A minibinder against a DUF7668 domain-containing protein

The starting design was a 69-residue minibinder that sat across two neighbouring surfaces of its target, a DUF7668 domain-containing protein from Bacillales. Its strands rested against a target helix, while its own helix lay along an acidic stretch of sheet and the adjoining loop.

Target sequence: MNIKEQVIQLTKEVIIDLVDCNYTKLKENNVLNEDTEQLVKTAVEYEGKITLPPDNMEIDLYEYNDNSGFGTETYLWFDDEESQLRLFCEAKTNAEKTEITHFYIDDIDA

Starting binder sequence: MKIRLLGEPVPVGDFVAIHWEVELDDGTVYVGNVFFEPLKITPDNIVIDLEELLAIIRKKVEKRIRRQQ

A model of the two together, with the target as the first chain:
């Protein structure tokens, strides 16, 4: 699996963990911190229950022009409906872009 | 860069949801909605540190600009 496919797969796994409310796991893996956990809880309060997107969901992947790694962005689904809110994830890599050194939720925003 | 706040802040728990628009000098427009922690929120009053809010919005836009095509 190439690195871009790995970043997309990690984003999908985060979505599954959000659907299952696995916040302890996400915090133990440094995917969430106190600030981003609060963003997730605020989004749930605003929109409802996070649900899985359809199998053909699009995850947009971006490479940063400073060689720091990749970002992903995808719409969150609540109560089986696509919302205006997007999940932003970030993958820090080594300089050669052969390994992901840190993967985390960067933001939830529209 | 021109930053505009659209509509009124919408209270969501201890936060407010604020709709924003940023127009770059080349005419590119970004829009978004930020969950922002106000200085104070009561039934009658919402107090916002505007400079902090604008700094957050600029940072979000600068990250979008850094994306490769």
């Amino acid at each position: 699996m190439n690195i871009k496919e790995q970043v997309i797969q990690l984003t999908k796994e985060v979505i599954i963990d959000l659907v299952d409310c696995n916040y302890t796991k996400l915090k133990e893996n440094n995917v969430l911190n106190e600030d981003t956990e609060q963003l997730v809880k605020t989004a749930v309060e605003y929109e409802g229950k996070i649900t899985l997107p359809p199998d053909n969901m699009e995850i947009d992947l971006y490479e940063y022009n400073d060689n720091s790694g990749f970002g992903t962005e995808t719409y969150l689904w609540f109560d089986d409906e696509e919302s205006q809110l997007r999940l932003f994830c970030e993958a820090k890599t080594n300089a050669e872009k052969t390994e992901i050194t840190h993967f985390y939720i960067d933001d939830i925003d529209a | 860069m021109k930053i505009r706040l659209l509509g009124e802040p919408v209270p969501v728990g201890d936060f407010v949801a604020i709709h924003w628009e940023v127009e770059l000098d080349d005419g590119t427009v970004y829009v978004g909605n930020v969950f922002f922690e106000p200085l104070k929120i009561t039934p009658d009053n919402i107090v916002i540190d505007l400079e902090e809010l604008l700094a957050i919005i600029r940072k979000k836009v600068e990250k979008r600009i850094r994306r490769q095509q």

On the strand side, binder V12, F15 and F35 covered a patch formed by target Q38, L39, T42, A43, Y46 and L85. On the helix side, binder K60, K63, R66 and R67 made salt bridges to target carboxylates, and binder Q68 paired its backbone with that of target E63. All structures and effects on binding described here come from computation, with none measured experimentally.

The first design carried V12->N and was predicted to bind worse. The valine had rested against target T42 and Y46, whereas the variant could not be placed reliably. A polar amide is probably a poor partner for a threonine methyl and a tyrosine ring. The starting design remained the running best.

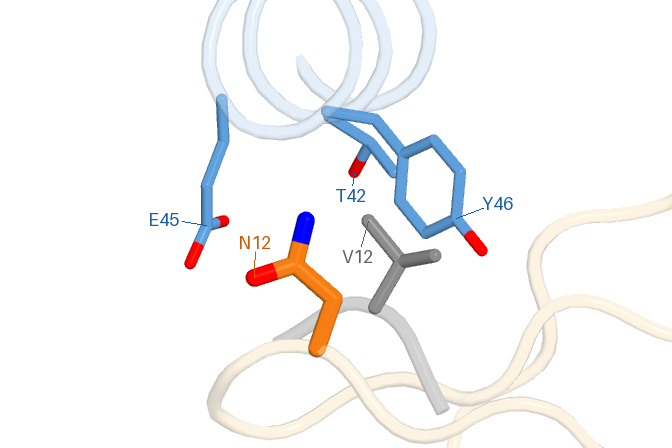
V12->N beside target T42, E45 and Y46, with the old side chain gray, the new one orange and target residues blue. Throughout, dashed lines are the polar contacts of just the one model drawn; the text counts only contacts that most of the models share.

With K60->L + K63->F, the modelled interface deteriorated sharply. Binder K60 had paired with target D107 and D109, and binder K63 with target E90 and D106. No trustworthy pose emerged without them. Setting hydrophobic groups against those acids plausibly left their charges uncompensated, although the cost cannot be divided between the substitutions.

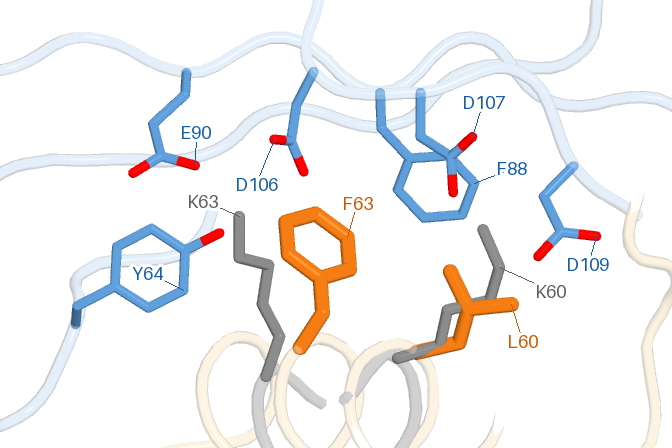
K60->L + K63->F laid onto the earlier design's pose, near target E90, D106, D107 and D109.

V31->I left predicted binding essentially unchanged. Neither side chain at this strand position kept a steady contact with the target, so the extra carbon apparently had nothing there to engage. Valine was retained.

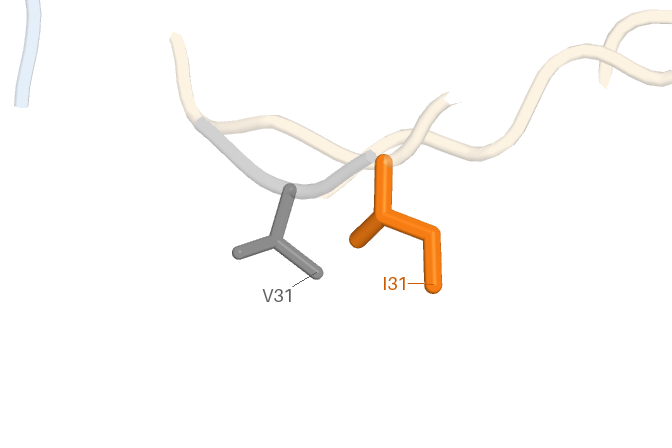
V31->I, with no target residue close enough to be drawn.

The next design, F35->W + E37->K, was predicted to bind better and became the running best. The tryptophan kept the phenylalanine's contacts with target T42, A43 and L85 but gave up L39 and Y46. In the nearby binder loop, K37 just grazed target Q38, where the glutamate had made no lasting contact. Binder F15 also gained packing against target L39, and binder N33 against target A110. Either this rearrangement or the added positive charge near an acidic target could have helped.

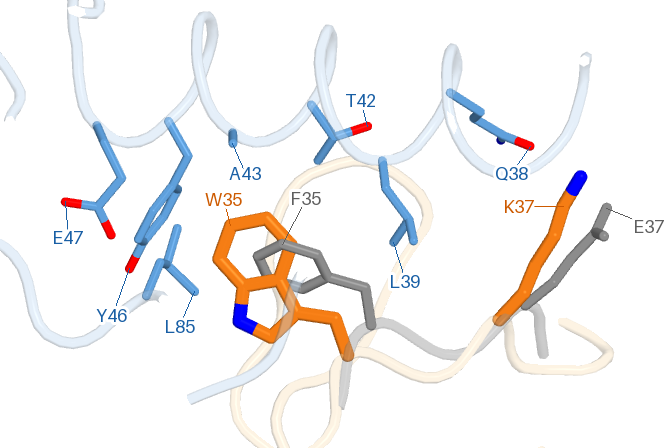
F35->W + E37->K with target Q38, L39, T42, A43, Y46 and L85.

F15->S + W35->F made no appreciable difference to the modelled interaction and was not adopted. The serine only brushed target T42, where the ring had covered Q38, L39 and T42. Meanwhile, binder F35 recovered target L39 and Y46, binder V12 gained target T42 and E45, and binder N33 made a backbone hydrogen bond to target D109. Gains and losses may have cancelled.

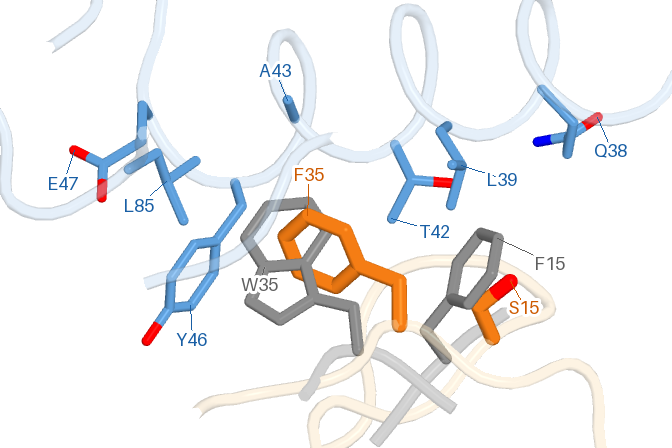
F15->S + W35->F with target Q38, L39, T42, A43, Y46 and L85.

R66->T weakened the modelled interaction. From near the end of the binder helix, the arginine had packed against target Y64, formed a salt bridge with D66 and hydrogen-bonded to N65 and S68. Threonine kept only the backbone pairing with target N65, and binder Q68 lost its packing against target E63. This target loop seems to reward a long, positively charged side chain.

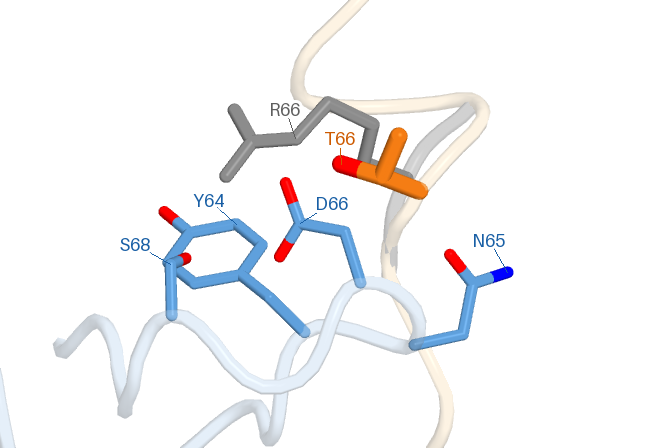
R66->T beside target Y64, N65, D66 and S68.

The N33->F design was predicted to bind worse. The asparagine, on a binder strand, had lain against target A110 and shared a backbone hydrogen bond with it. Phenylalanine touched target L85, D109 and A110, and its backbone bonded to D109 instead. However, binder F15 came away from target L39 and T42, and binder K60 lost its packing against target D109, suggesting that the ring was accommodated at the expense of other contacts.

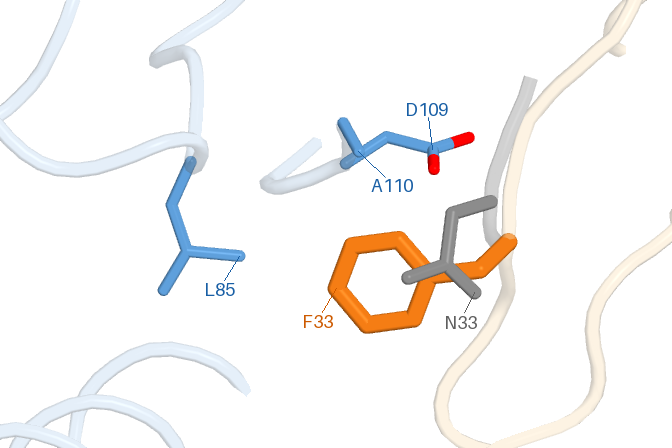
N33->F beside target L85, D109 and A110.

With N33->Y + Q68->N, the modelled interface also deteriorated. The tyrosine still touched target A110 but lacked the backbone hydrogen bond. At the end of the binder helix, the shorter N68 kept its backbone bond to target E63 and its contact with N65, but no longer packed against E63. Either loss could have mattered.

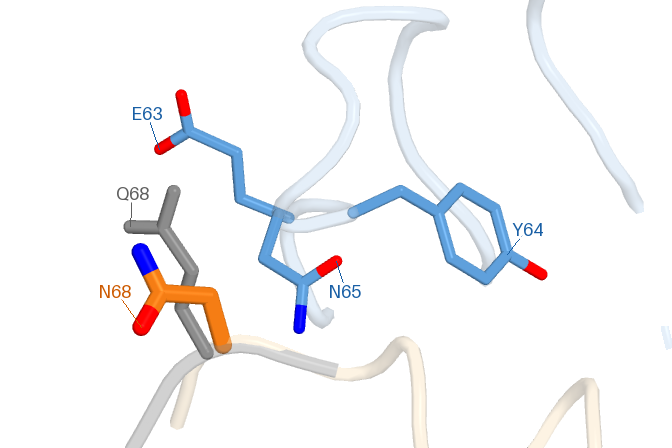
Q68->N beside target E63, Y64 and N65.

V12->I + K60->N made the modelled interaction much weaker. Binder V12 had touched target Y46, and binder K60 had bridged target D107 and D109; the variant had no dependable pose to compare. Since isoleucine is a conservative replacement, the lost charge is the likelier cause, though this design did not isolate it.

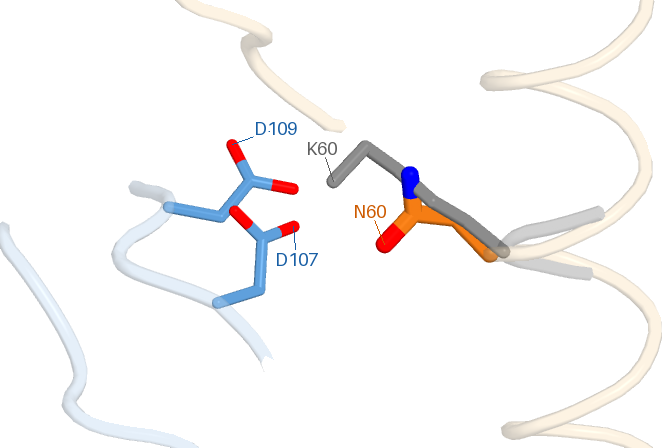
K60->N beside target D107 and D109.

F15->Y improved the modelled interface. The tyrosine preserved the ring's packing against target Q38, L39 and T42 and added a hydrogen bond to the backbone of L39. That bond presumably outweighed the loss of packing between binder K60 and target D109. The running best now carried Y15, W35 and K37.

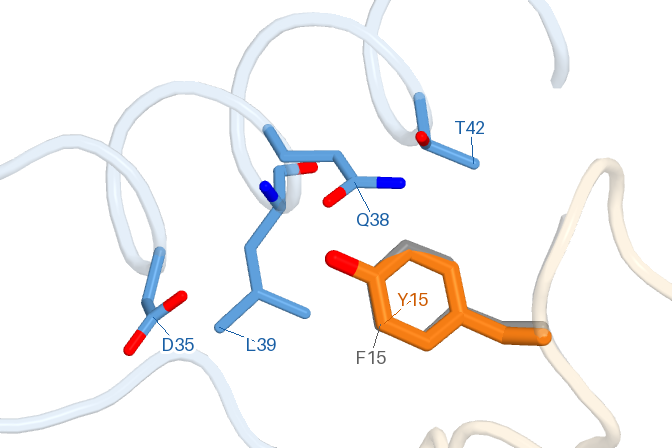
F15->Y with target D35, Q38, L39 and T42.

Predicted binding stayed about level with Q68->R. The arginine kept the backbone bond and packing with target E63 and added a salt bridge to it. It also lost the glutamine's contacts with target Y64 and N65 and approached the positive charge of target K97, which may have offset the new ion pair. Glutamine stayed.

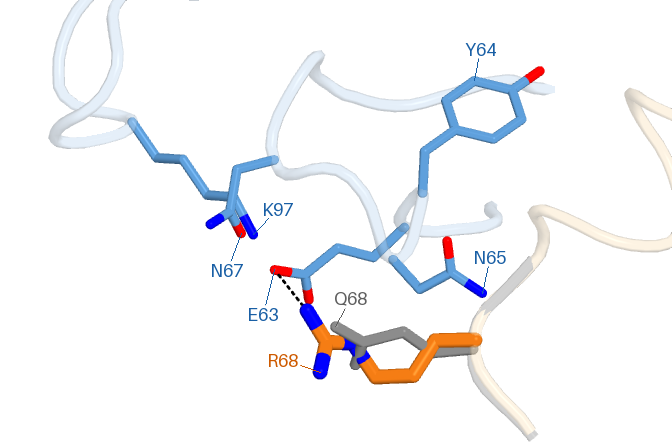
Q68->R with target E63, Y64, N65 and K97.

The design with W35->F + K59->E was predicted to bind far worse. Phenylalanine added target Y46 to the tryptophan's contacts, and binder V12 gained target T42 and E45. Against that, binder Y15 lost its hydrogen bond and packing with target L39, and binder G13 its backbone bond to target Y46. Position 59 on the binder helix made no steady contact in either form. A glutamate there might be repelled by the acidic surface from a distance, but the contacts do not settle the cause.

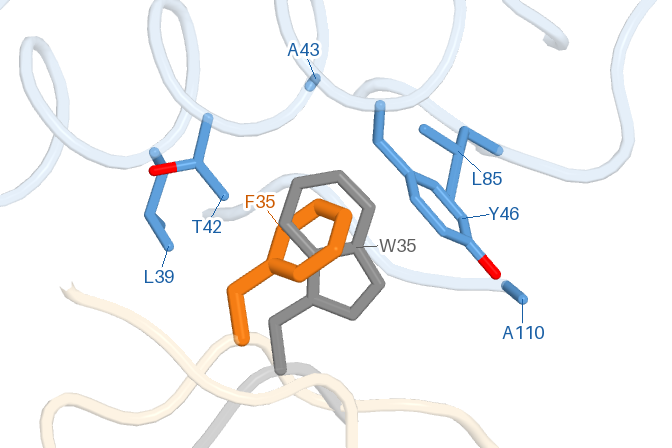
W35->F with target L39, T42, A43, Y46 and L85.

Y15->E caused a large deterioration in the modelled interface. The tyrosine had covered target Q38, L39 and T42 and bonded to the L39 backbone, while the glutamate variant found no convincing placement. Serine had been tolerated here, albeit alongside W35->F, so the negative charge may have hurt beyond the simple loss of the ring.

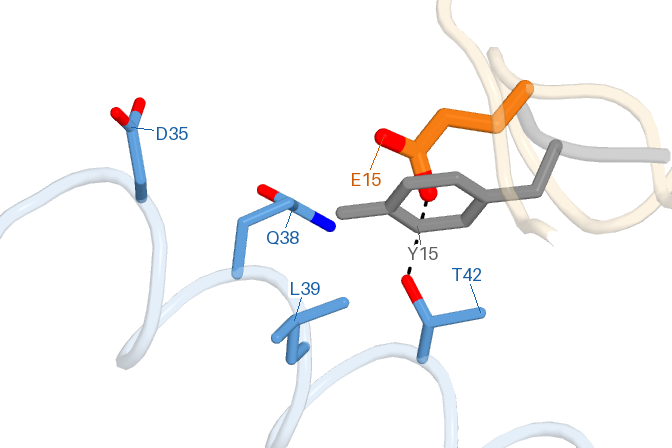
Y15->E with target D35, Q38, L39 and T42.

The modelled interaction got weaker with G32->N + N33->V. Binder N32 made a hydrogen bond to the backbone of target A110, where glycine had had no regular partner. Binder V33 still touched A110 but lost the backbone pairing with it. The new bond may have been a poor exchange, or replacing glycine may have strained the strand.

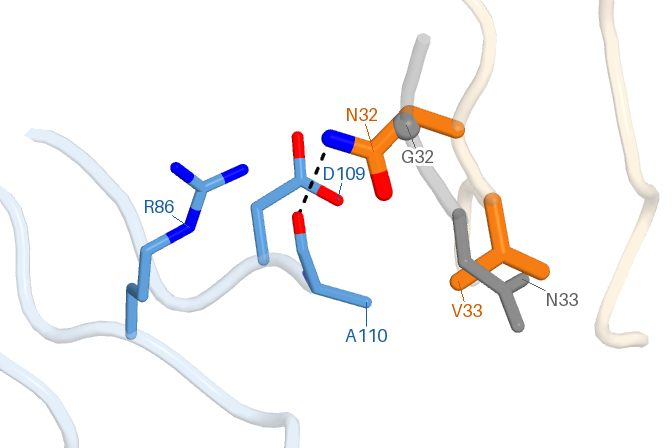
G32->N + N33->V beside target R86, D109 and A110.

N33->L + W35->F improved the modelled interface greatly and became the running best. The binder shifted its pose. Its residue 33 left target A110, packed against target Y46 and made a backbone hydrogen bond to target D109. Binder F35 also reached Y46, while keeping target L39, T42, A43 and L85. Binder V12 gained target T42 and E45, the backbone bond from binder G13 moved from target Y46 to E45, and binder Y15 let go of target L39. W35->F had brought no gain in its other pairings, so leucine and phenylalanine may work together to enclose the target tyrosine, though neither substitution was tested alone.

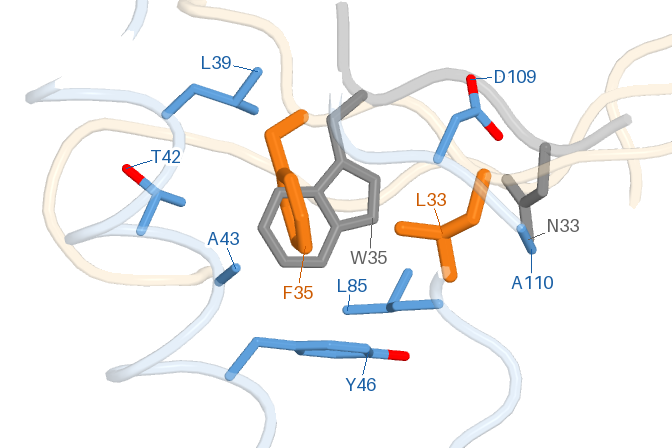
N33->L + W35->F with target L39, T42, A43, Y46, L85, D109 and A110.

With Y15->F + R67->Y, the design was predicted to bind much worse. Binder position 15 kept its contacts with target Q38 and T42. Binder R67, however, had lain against target Y62, Y64, G71 and F88, hydrogen-bonded to Y64 and the backbones of T72 and C89, and formed salt bridges with E73 and E90. Tyrosine retained only the packing against target Y62 and Y64. Nearby, binder R64 and R66 lost contacts, although K63 and R66 gained others. Losing the arginine's network is the most plausible explanation.

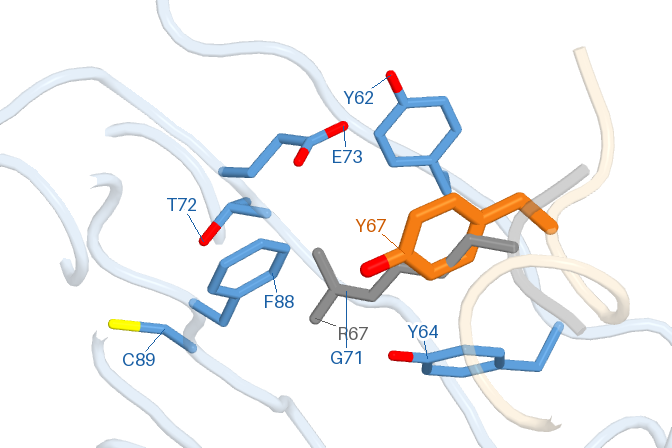
R67->Y among target Y62, Y64, G71, T72, E73, F88 and C89.

A17->I + K63->E greatly weakened the modelled interaction. On the binder strand, isoleucine touched target Y46 as alanine had. On the helix, glutamate lost the lysine's packing and salt bridge with target D106. Binder W20 and L33 also lost their hold on target D109, with L33 now touching target A110. Charge repulsion is a natural reading, but crowding by the isoleucine cannot be excluded.

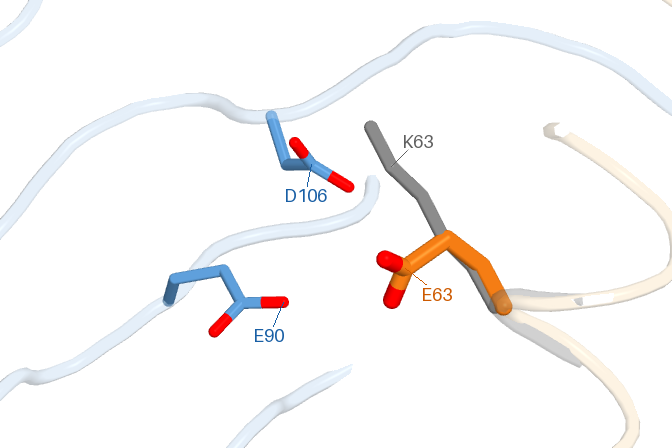
K63->E beside target E90 and D106.

The best design overall was the one produced by N33->L + W35->F, and it was predicted to bind far better than the start, with a confidently modelled interface. Because position 35 had returned to phenylalanine, its net substitutions were F15->Y + N33->L + E37->K.

Final binder sequence: MKIRLLGEPVPVGDYVAIHWEVELDDGTVYVGLVFFKPLKITPDNIVIDLEELLAIIRKKVEKRIRRQQ

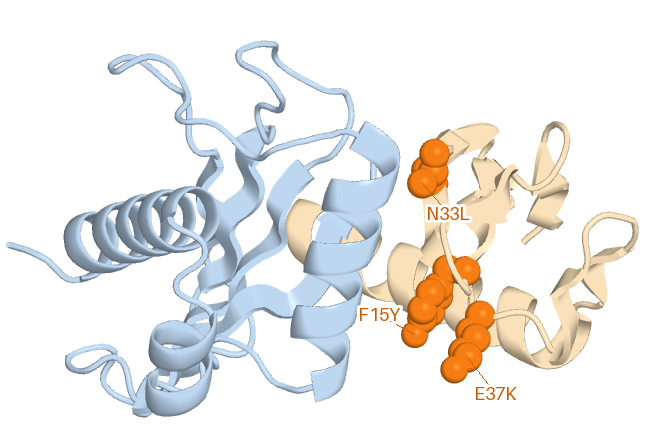
The final complex, with the target pale blue, the binder pale orange and side chains that differ from the start as orange spheres.

Against this target, the predictions favor nonpolar packing on the helix around T42 and Y46. On the binder, that means valine at 12, an aromatic ring at 15, preferably tyrosine, and leucine at 33 together with phenylalanine at 35. Over the acidic sheet and loop they favor long, positive side chains: binder K60 for target D107 and D109, binder K63 for target D106, binder R66 for target D66, and binder R67 for the aromatic-lined site by target E73 and E90. Lysine at binder position 37 is compatible, though its own contribution is unknown. The predictions argue against asparagine at 12, glutamate at 15 and threonine at 66, and against aromatic rings at 33, at least alongside W35. Above all, they favor keeping the binder helix positively charged, since every design that removed one of its lysines or arginines was predicted to bind worse.